# Tuning a minibinder against a bacterial endonuclease

The target is a bacterial endonuclease: MKIAFDVDVIKHLPITQMVRQVSEWGYKYIEQSPHPRINPFYKHPKAGRDTMQEYKRALQNYGVEISSFIVVYRWSGPDEERRRAAVTNWKRMIEIAVDMGVQVINTELSGTPDEPEICEEMWYRSMEELLPIVEREGIRIEIQSHPLGFLRTER

The starting minibinder is: SAEPYIIVDPNAKEKRKKRLEPSEEEIERLEKLFAKRGLELYRSIAATPEEAEEILKELEKRQ

Predicted starting complex, target first:
Amino acid sequence: MKIAFDVDVIKHLPITQMVRQVSEWGYKYIEQSPHPRINPFYKHPKAGRDTMQEYKRALQNYGVEISSFIVVYRWSGPDEERRRAAVTNWKRMIEIAVDMGVQVINTELSGTPDEPEICEEMWYRSMEELLPIVEREGIRIEIQSHPLGFLRTER
Amino acid sequence: SAEPYIIVDPNAKEKRKKRLEPSEEEIERLEKLFAKRGLELYRSIAATPEEAEEILKELEKRQ
């Protein structure tokens, strides 16, 4: 069983200091929750090469690994334009995960409880578009125990 | 299915209070959607540091 620390509460720290803090607390794994420099909620990922190299160096220096990324996008619609943007951002996050050697992505289905049939159909469409890269890269999709978007997103 | 993945989050209790848990029917529906595409739905547990310690101690007792 893996135990990972969700860095949400310390995301204000510079990345190297964030990784050091996790190590000082005795954790070996990070779950990277949404972070303004990496994987912000609902926005195209910000993880530039220099940022991710900084992260890789810190991980190596402190003996910490990223166990998972949290990805939160509107991939279940009901807005088709936003669904397509979400799929694009998903593809970019899979590329970042692969580059960082991370195969687990934690997520939520998102969508609205008011239109469950439409959101289910649109989620299925999004999965069809992602399936080739998910299968090729061996990405494992994981859901934390929480509402599947029925309460909406707080954004 | 895979063994639960424990995610330590000091704010896990507060986050739980603001969520509705998925119903058994919702979980089953999602598992079916994943299965149609040859995918397995994985689950994790979000826990405070104290809750995680308790979970680990309980697992040790069962071994």

All structures and binding outcomes here are computed, not measured.

## The binder's first strand, second helix and loops

The first mutant changes binder tyrosine 5 to histidine, lysine 15 to tyrosine and phenylalanine 34 to tyrosine, and predicted binding goes down sharply. Originally, Tyr5 rests against target Lys2, Ser67 and Glu142, Lys15 pairs with target Asp8, and Phe34 meets target Trp123 and Ile141. Losing the salt bridge may matter, but no reliable complex emerges to show it.

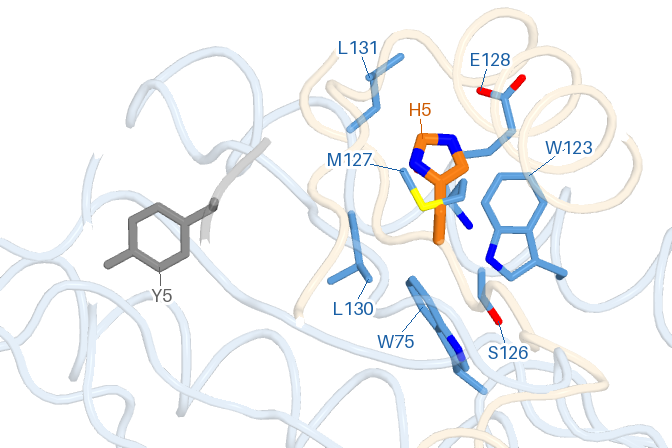
Tyrosine 5 to histidine, overlaid on the earlier pose near target Trp123 and Met127, with the old side chain gray, the new orange and target residues blue. Dashes in these pictures mark polar contacts in a single prediction; a bond that most other predictions lack is treated as absent in the text.

Bearing proline 22 to serine and serine 44 to leucine, the binder is predicted to bind far less strongly. Pro22 lies against target His146 and Leu148, and Ser44 hydrogen-bonds to target Asn106. The mutant's placement is uncertain; a floppier loop and a lost hydroxyl are both plausible causes.

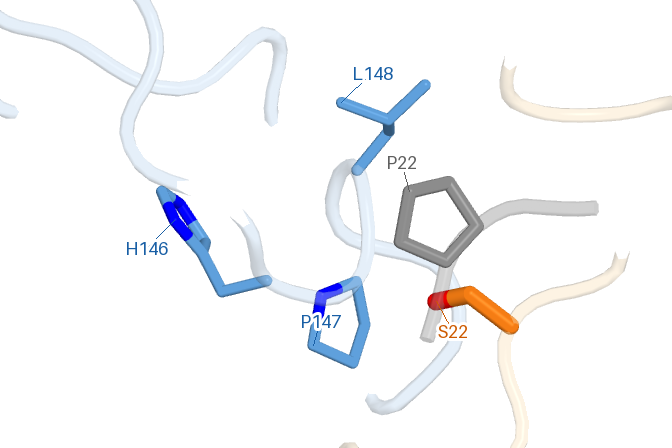
Proline 22 to serine, overlaid on the earlier pose beside target His146 and Leu148.

According to the prediction, aspartate 9 to serine with leucine 33 to lysine makes the binder much worse at holding the target. Removing Asp9 should ease repulsion from target Asp6, and Leu33 only grazes target Glu120 and Tyr124. These contacts don't explain the loss.

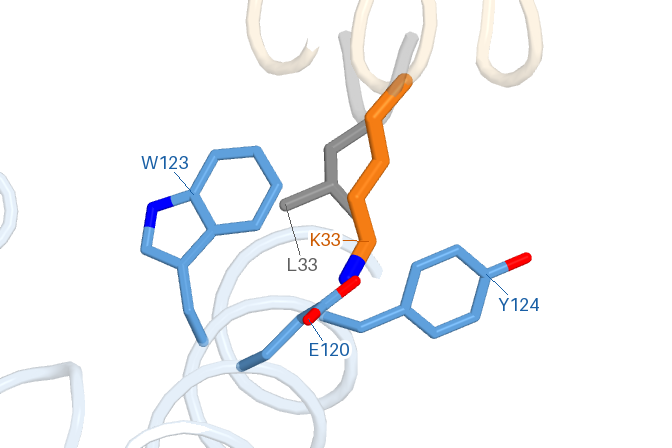
Leucine 33 to lysine, overlaid on the earlier pose near target Glu120 and Tyr124.

Next come glutamate 3 to alanine, phenylalanine 34 to histidine and tyrosine 42 to phenylalanine. The predicted call is greatly reduced binding. Glu3 originally touches target Met1, and Tyr42 hydrogen-bonds to target Arg140. Without a dependable pose, I can't separate the missing hydroxyl from the other changes.

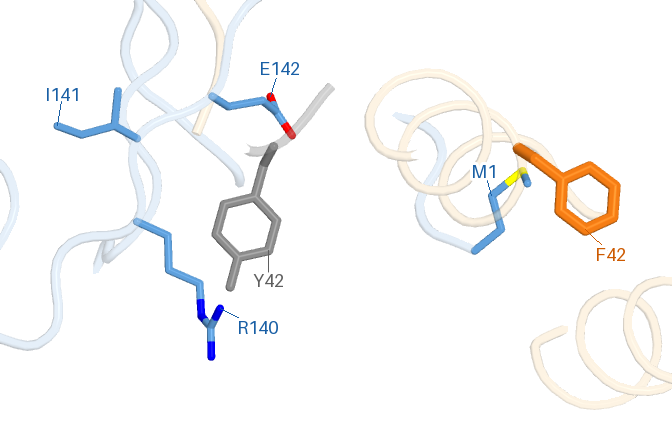
Tyrosine 42 to phenylalanine, overlaid on the earlier pose beside target Arg140 and Glu142.

Given glutamate 21 to alanine and phenylalanine 34 to tyrosine, predicted binding drops. Position 21 loses a faint contact with target His146, while Tyr34 leaves target Trp123 and Ile141 to hydrogen-bond with the Ile143 backbone. The binder shifts, separating its Arg37 from target Leu131 and its Leu41 from target Ile143, which may outweigh the new bond.

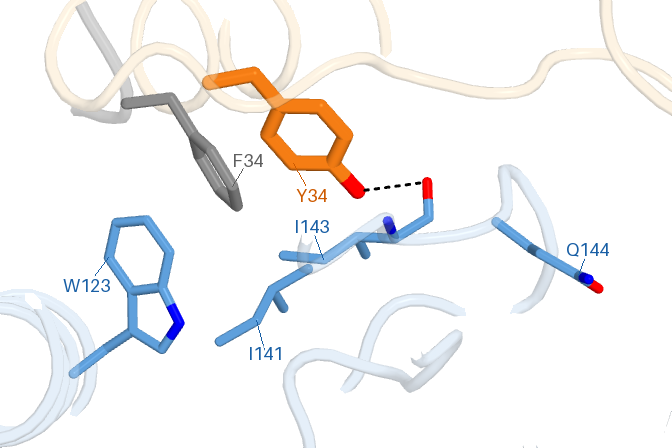
Phenylalanine 34 to tyrosine among target Trp123, Ile141 and Ile143.

With proline 10 to threonine and arginine 19 to threonine, modelled binding goes down. Thr19 keeps the contact with target His146, but Thr10 only brushes target Val9, where proline sits against both Phe5 and Val9. The shifted binder also loses its salt bridge to target Asp8, so proline may help position this region.

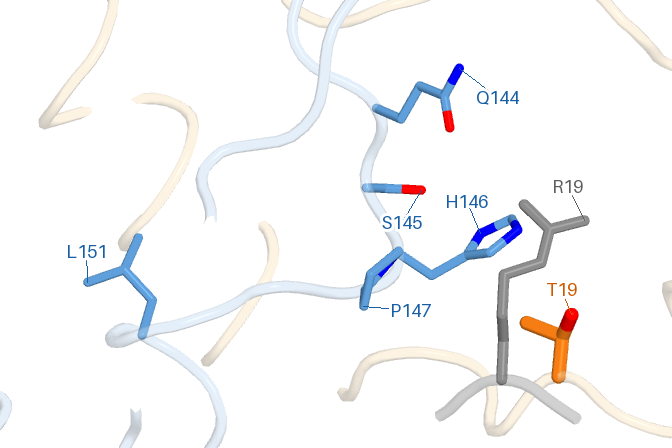
Arginine 19 to threonine beside target His146.

Carrying proline 4 to arginine, arginine 19 to glutamine and tyrosine 42 to leucine, the binder is expected to bind much more weakly. No clear pose replaces the old contacts with target Met1, His146, Arg140 and Glu142. Leucine lacks Tyr42's ring and hydroxyl, which may suit those last two charged residues.

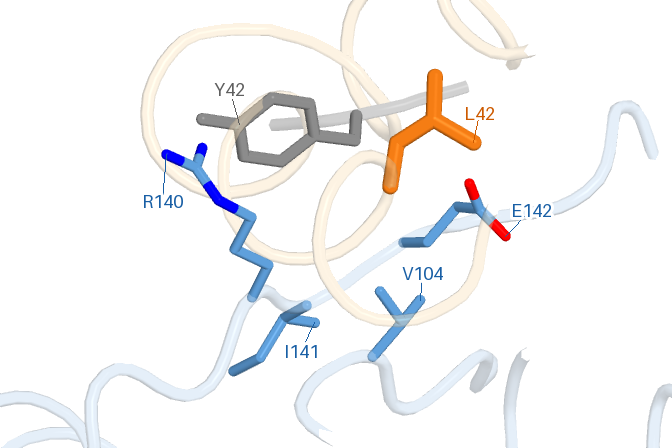
Tyrosine 42 to leucine, overlaid on the earlier pose near target Arg140 and Glu142.

The prediction has leucine 20 to tyrosine, tyrosine 42 to leucine and glutamate 60 to lysine greatly weakening the binder's hold. Leu20 originally meets target Leu151, while Glu60 has no lasting partner. The pose is unresolved, but positions 20 and 42 are the likelier causes.

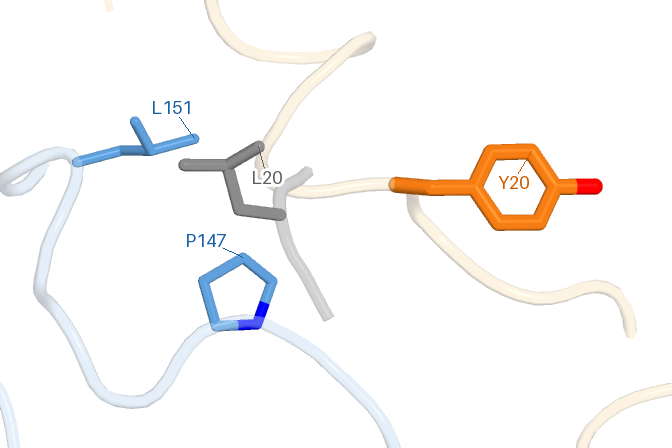
Leucine 20 to tyrosine, overlaid on the earlier pose beside target Pro147 and Leu151.

For glutamate 3 to lysine, leucine 33 to lysine and leucine 41 to valine, the predicted call is far weaker binding. Valine may fall short of target Ile143, which Leu41 reaches, and lysine reverses the charge beside target Met1. There is no trustworthy pose to check either idea.

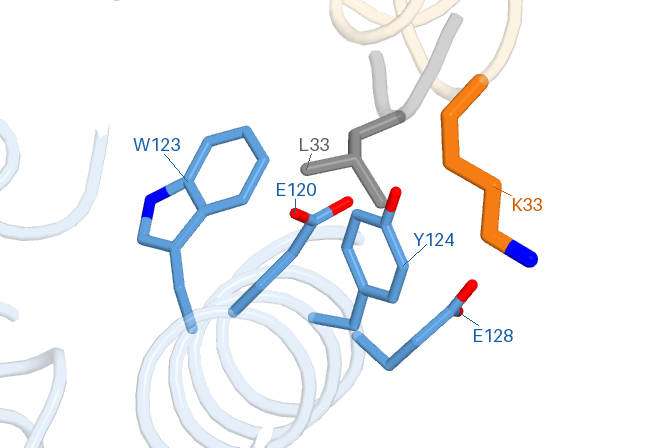
Leucine 33 to lysine near target Glu120, Trp123 and Tyr124.

Computed binding, given arginine 19 to glycine, arginine 37 to tyrosine and arginine 43 to alanine, drops. Tyr37 trades a salt bridge with target Glu128 for contact with Trp123, Tyr124 and Met127. Gly19 hardly reaches target His146, and Ala43 loses the hydrogen bond to target Ser145. The added packing apparently cannot compensate in the shifted pose.

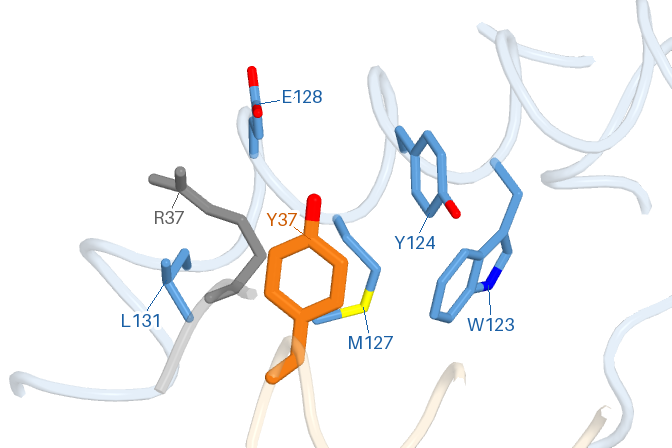
Arginine 37 to tyrosine among target Trp123, Tyr124, Met127 and Glu128.

What happens with proline 22 to asparagine and arginine 37 to methionine is that predicted binding falls steeply. Methionine cannot form the salt bridge to target Glu128, and asparagine may loosen the loop against target His146 and Leu148, though the mutant cannot be placed reliably.

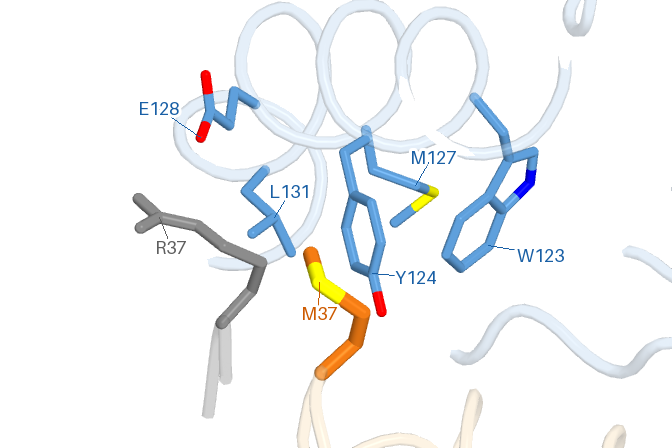
Arginine 37 to methionine near target Glu128 and Leu131.

Bearing lysine 36 to glutamate and tyrosine 42 to leucine, the binder binds far less strongly in the prediction. Its pose is undetermined. Lys36 has no consistent target contact, so this points more directly at Tyr42's contacts with target Arg140 and Glu142, although the charge reversal could contribute.

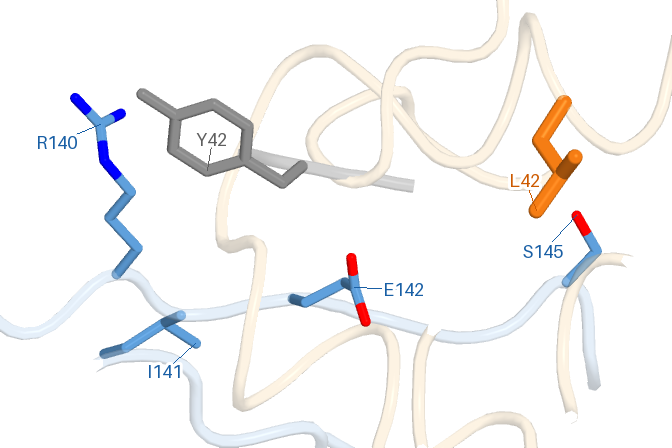
Tyrosine 42 to leucine, overlaid on the earlier pose by target Arg140, Ile141 and Glu142.

According to the prediction, isoleucine 6 to glycine, aspartate 9 to valine and leucine 33 to arginine leave a much poorer grip. Ile6 covers target Met1 and pairs its backbone with target Lys2 and Ala4. Flexible glycine could fray that pairing, and no convincing complex forms. The starting sequence remains the best design so far.

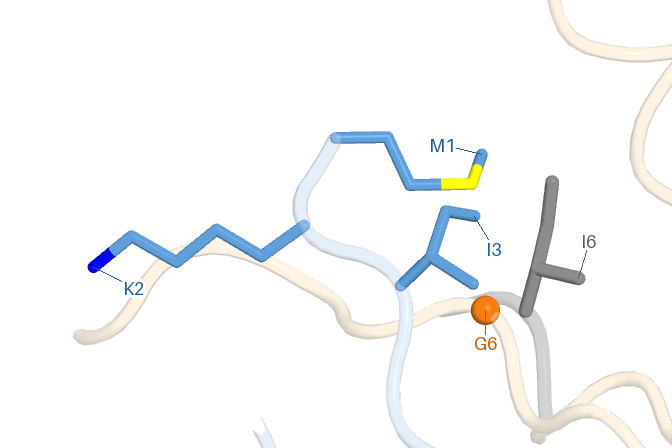
Isoleucine 6 to glycine beside target Met1, Lys2 and Ile3.

## The target's first strand and the helix around Trp123

Now take tyrosine 5 to tryptophan with arginine 37 to asparagine. The predicted call is enhanced binding. Trp5 keeps target Lys2 and Ser67, leaves Glu142, and spreads its larger ring over Ile3, Ala4 and Tyr29. Asn37 exchanges target Glu128 and Leu131 for Trp123 and Tyr124 as the binder shifts. Broader packing may explain the gain, but neither substitution is tested alone. Both carry forward in the best design so far.

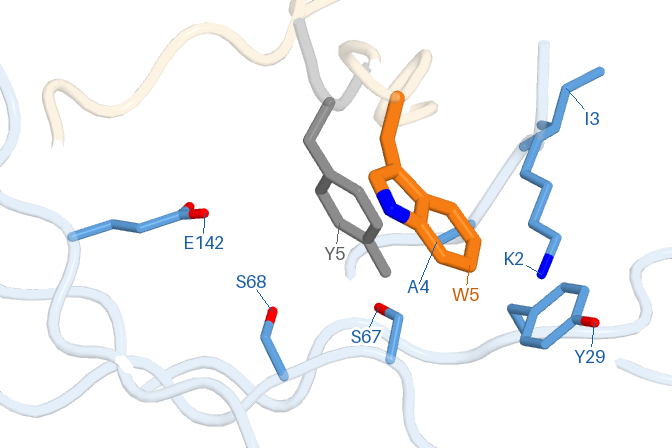
Tyrosine 5 to tryptophan among target Lys2, Ile3, Ala4, Tyr29 and Ser67.

Against that design, predicted binding drops sharply given asparagine 37 to arginine and glutamate 40 to isoleucine. Arg37 keeps target Tyr124 but loses Trp123, without recovering its old salt bridge. Ile40 gains contact with target Arg140 and a backbone bond to Ile143, where glutamate only skims Ile141. Losses elsewhere, including binder Ile6 against target Ile3, may count for more.

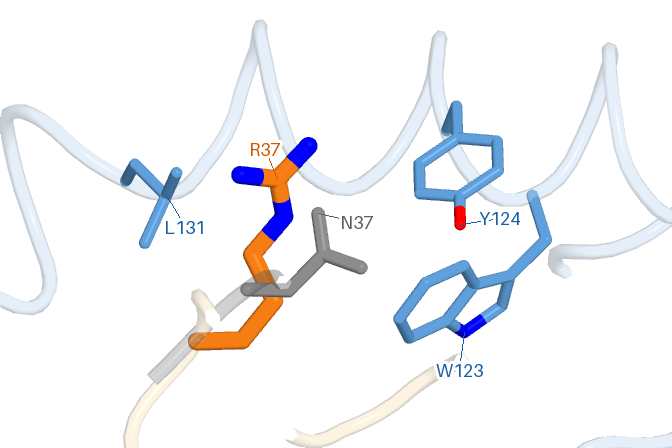
Asparagine 37 to arginine near target Trp123 and Tyr124.

## Around the target's C-terminal loop

With glutamate 26 to phenylalanine, phenylalanine 34 to leucine and asparagine 37 to arginine, modelled binding goes far down. In the best design so far, Glu26 forms a salt bridge with target Arg152 and hydrogen bonds with Thr153 and the Glu154 backbone. Phenylalanine cannot replace these and lies against target Leu109, Glu120 and Trp123 instead, a likely cost. Leu34 also leaves target Ile143, and Arg37 moves to target Leu131.

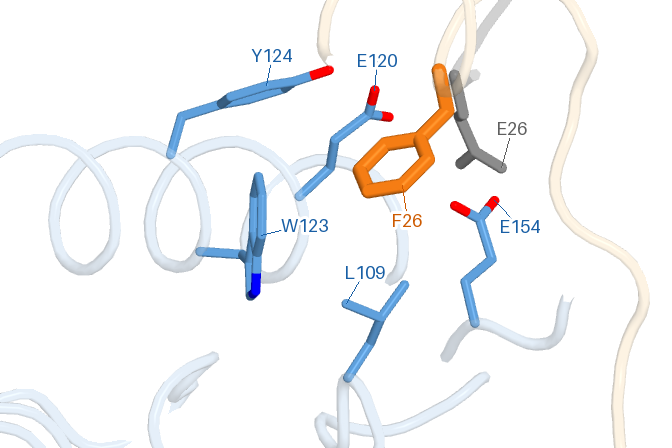
Glutamate 26 to phenylalanine near target Leu109, Glu120 and Trp123, with the old binder overlaid on the new pose.

Bearing leucine 20 to isoleucine, leucine 39 to lysine and leucine 41 to glutamate, the binder is predicted to bind much less strongly. Ile20 retains target Arg152 but loses Arg155, and the pose moves. Leu39 and Leu41 lightly touch target Met127 and Ile143, so charges may be unwelcome beside that greasy surface.

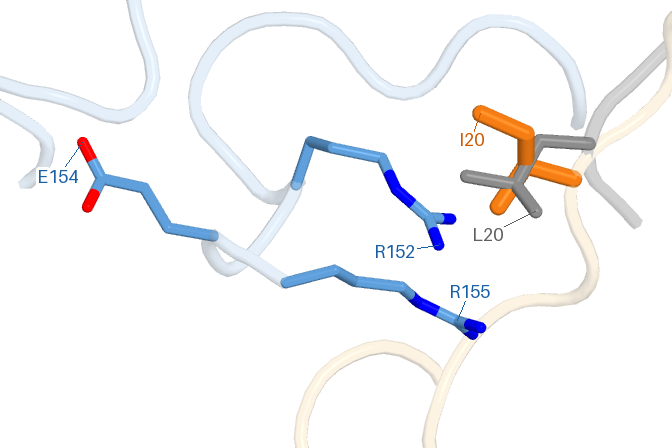
Leucine 20 to isoleucine beside target Arg152 and Arg155.

By the prediction, proline 22 to leucine, glutamate 26 to phenylalanine and leucine 33 to isoleucine make the binder far worse at holding on. Beforehand, Pro22 meets target Ser145 and Leu148, and Leu33 nestles among target Leu109, Trp123, Tyr124 and Phe150. No settled pose results; losing Glu26's polar bonds is again a suspect.

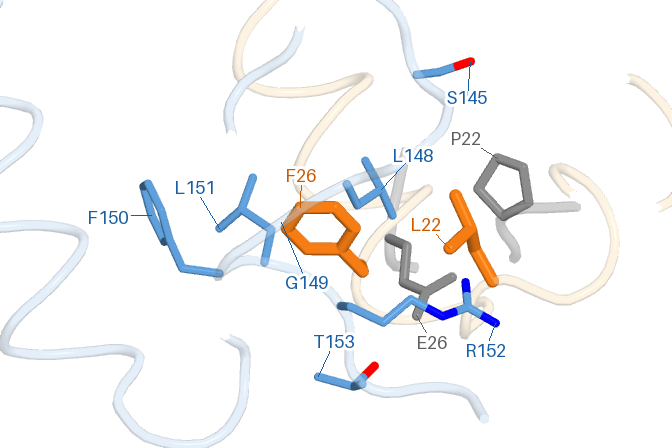
Glutamate 26 to phenylalanine and proline 22 to leucine, overlaid on the earlier pose near target Ser145, Leu148 and Arg152.

For leucine 20 to proline, phenylalanine 34 to leucine and alanine 46 to tyrosine, the predicted call is stronger binding. Tyr46 hydrogen-bonds to target Glu31, where alanine has no regular partner, and Leu34 this time keeps target Ile143. Pro20 gives up target Arg152 and Arg155 and just brushes His146. The new bond or a stiffer loop could help, but the credit can't be divided. All three substitutions are kept.

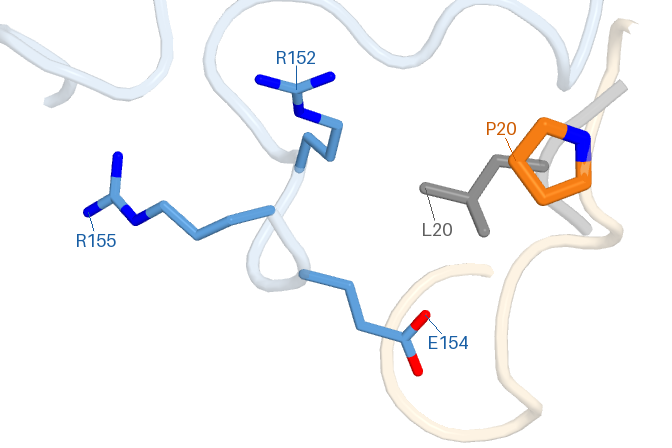
Leucine 20 to proline near target Arg152, Glu154 and Arg155.

## The whole interface

The best design overall carries Trp5, Pro20, Leu34, Asn37 and Tyr46, and is predicted to bind far better than the start: SAEPWIIVDPNAKEKRKKRPEPSEEEIERLEKLLAKNGLELYRSIYATPEEAEEILKELEKRQ

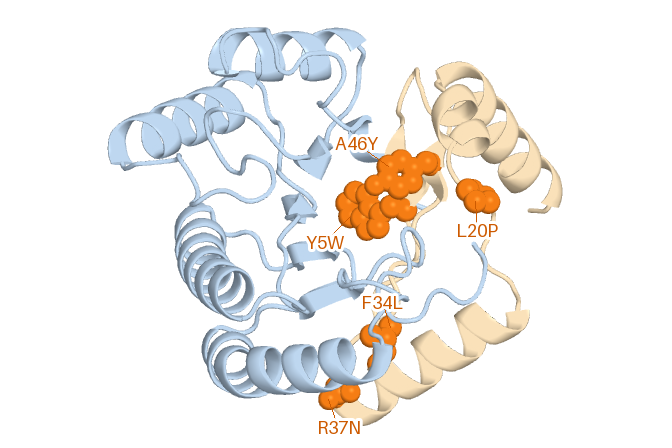
The final complex, with the target pale blue, the binder pale orange and side chains that differ from the start as orange spheres.

The predictions favor a binder strand whose Ile6 and Val8 pair with the target backbone at Lys2, Ala4 and Asp6, with a large aromatic at position 5. Nearby, binder Pro10 covers target Phe5 and Val9, and binder Lys15 supplies a positive charge for target Asp8.

Along the second helix, they favor glutamate at 26 for hydrogen bonds to target Thr153 and Glu154, and compact asparagine at 37 against target Trp123 and Tyr124. Binder leucines 30, 33, 34 and 39 cover hydrophobic target residues including Trp123, Ile143 and Leu151. Binder Glu40 and Tyr42 pair with the target strand around Ile143, while Tyr42 and Tyr46 both hydrogen-bond to target Glu31.

They disfavor replacing binder Pro22 or Tyr42, glycine in the first strand, phenylalanine at 26, and charges at 33, 39 or 41. Every mutant combines substitutions, so each of these preferences remains an inference.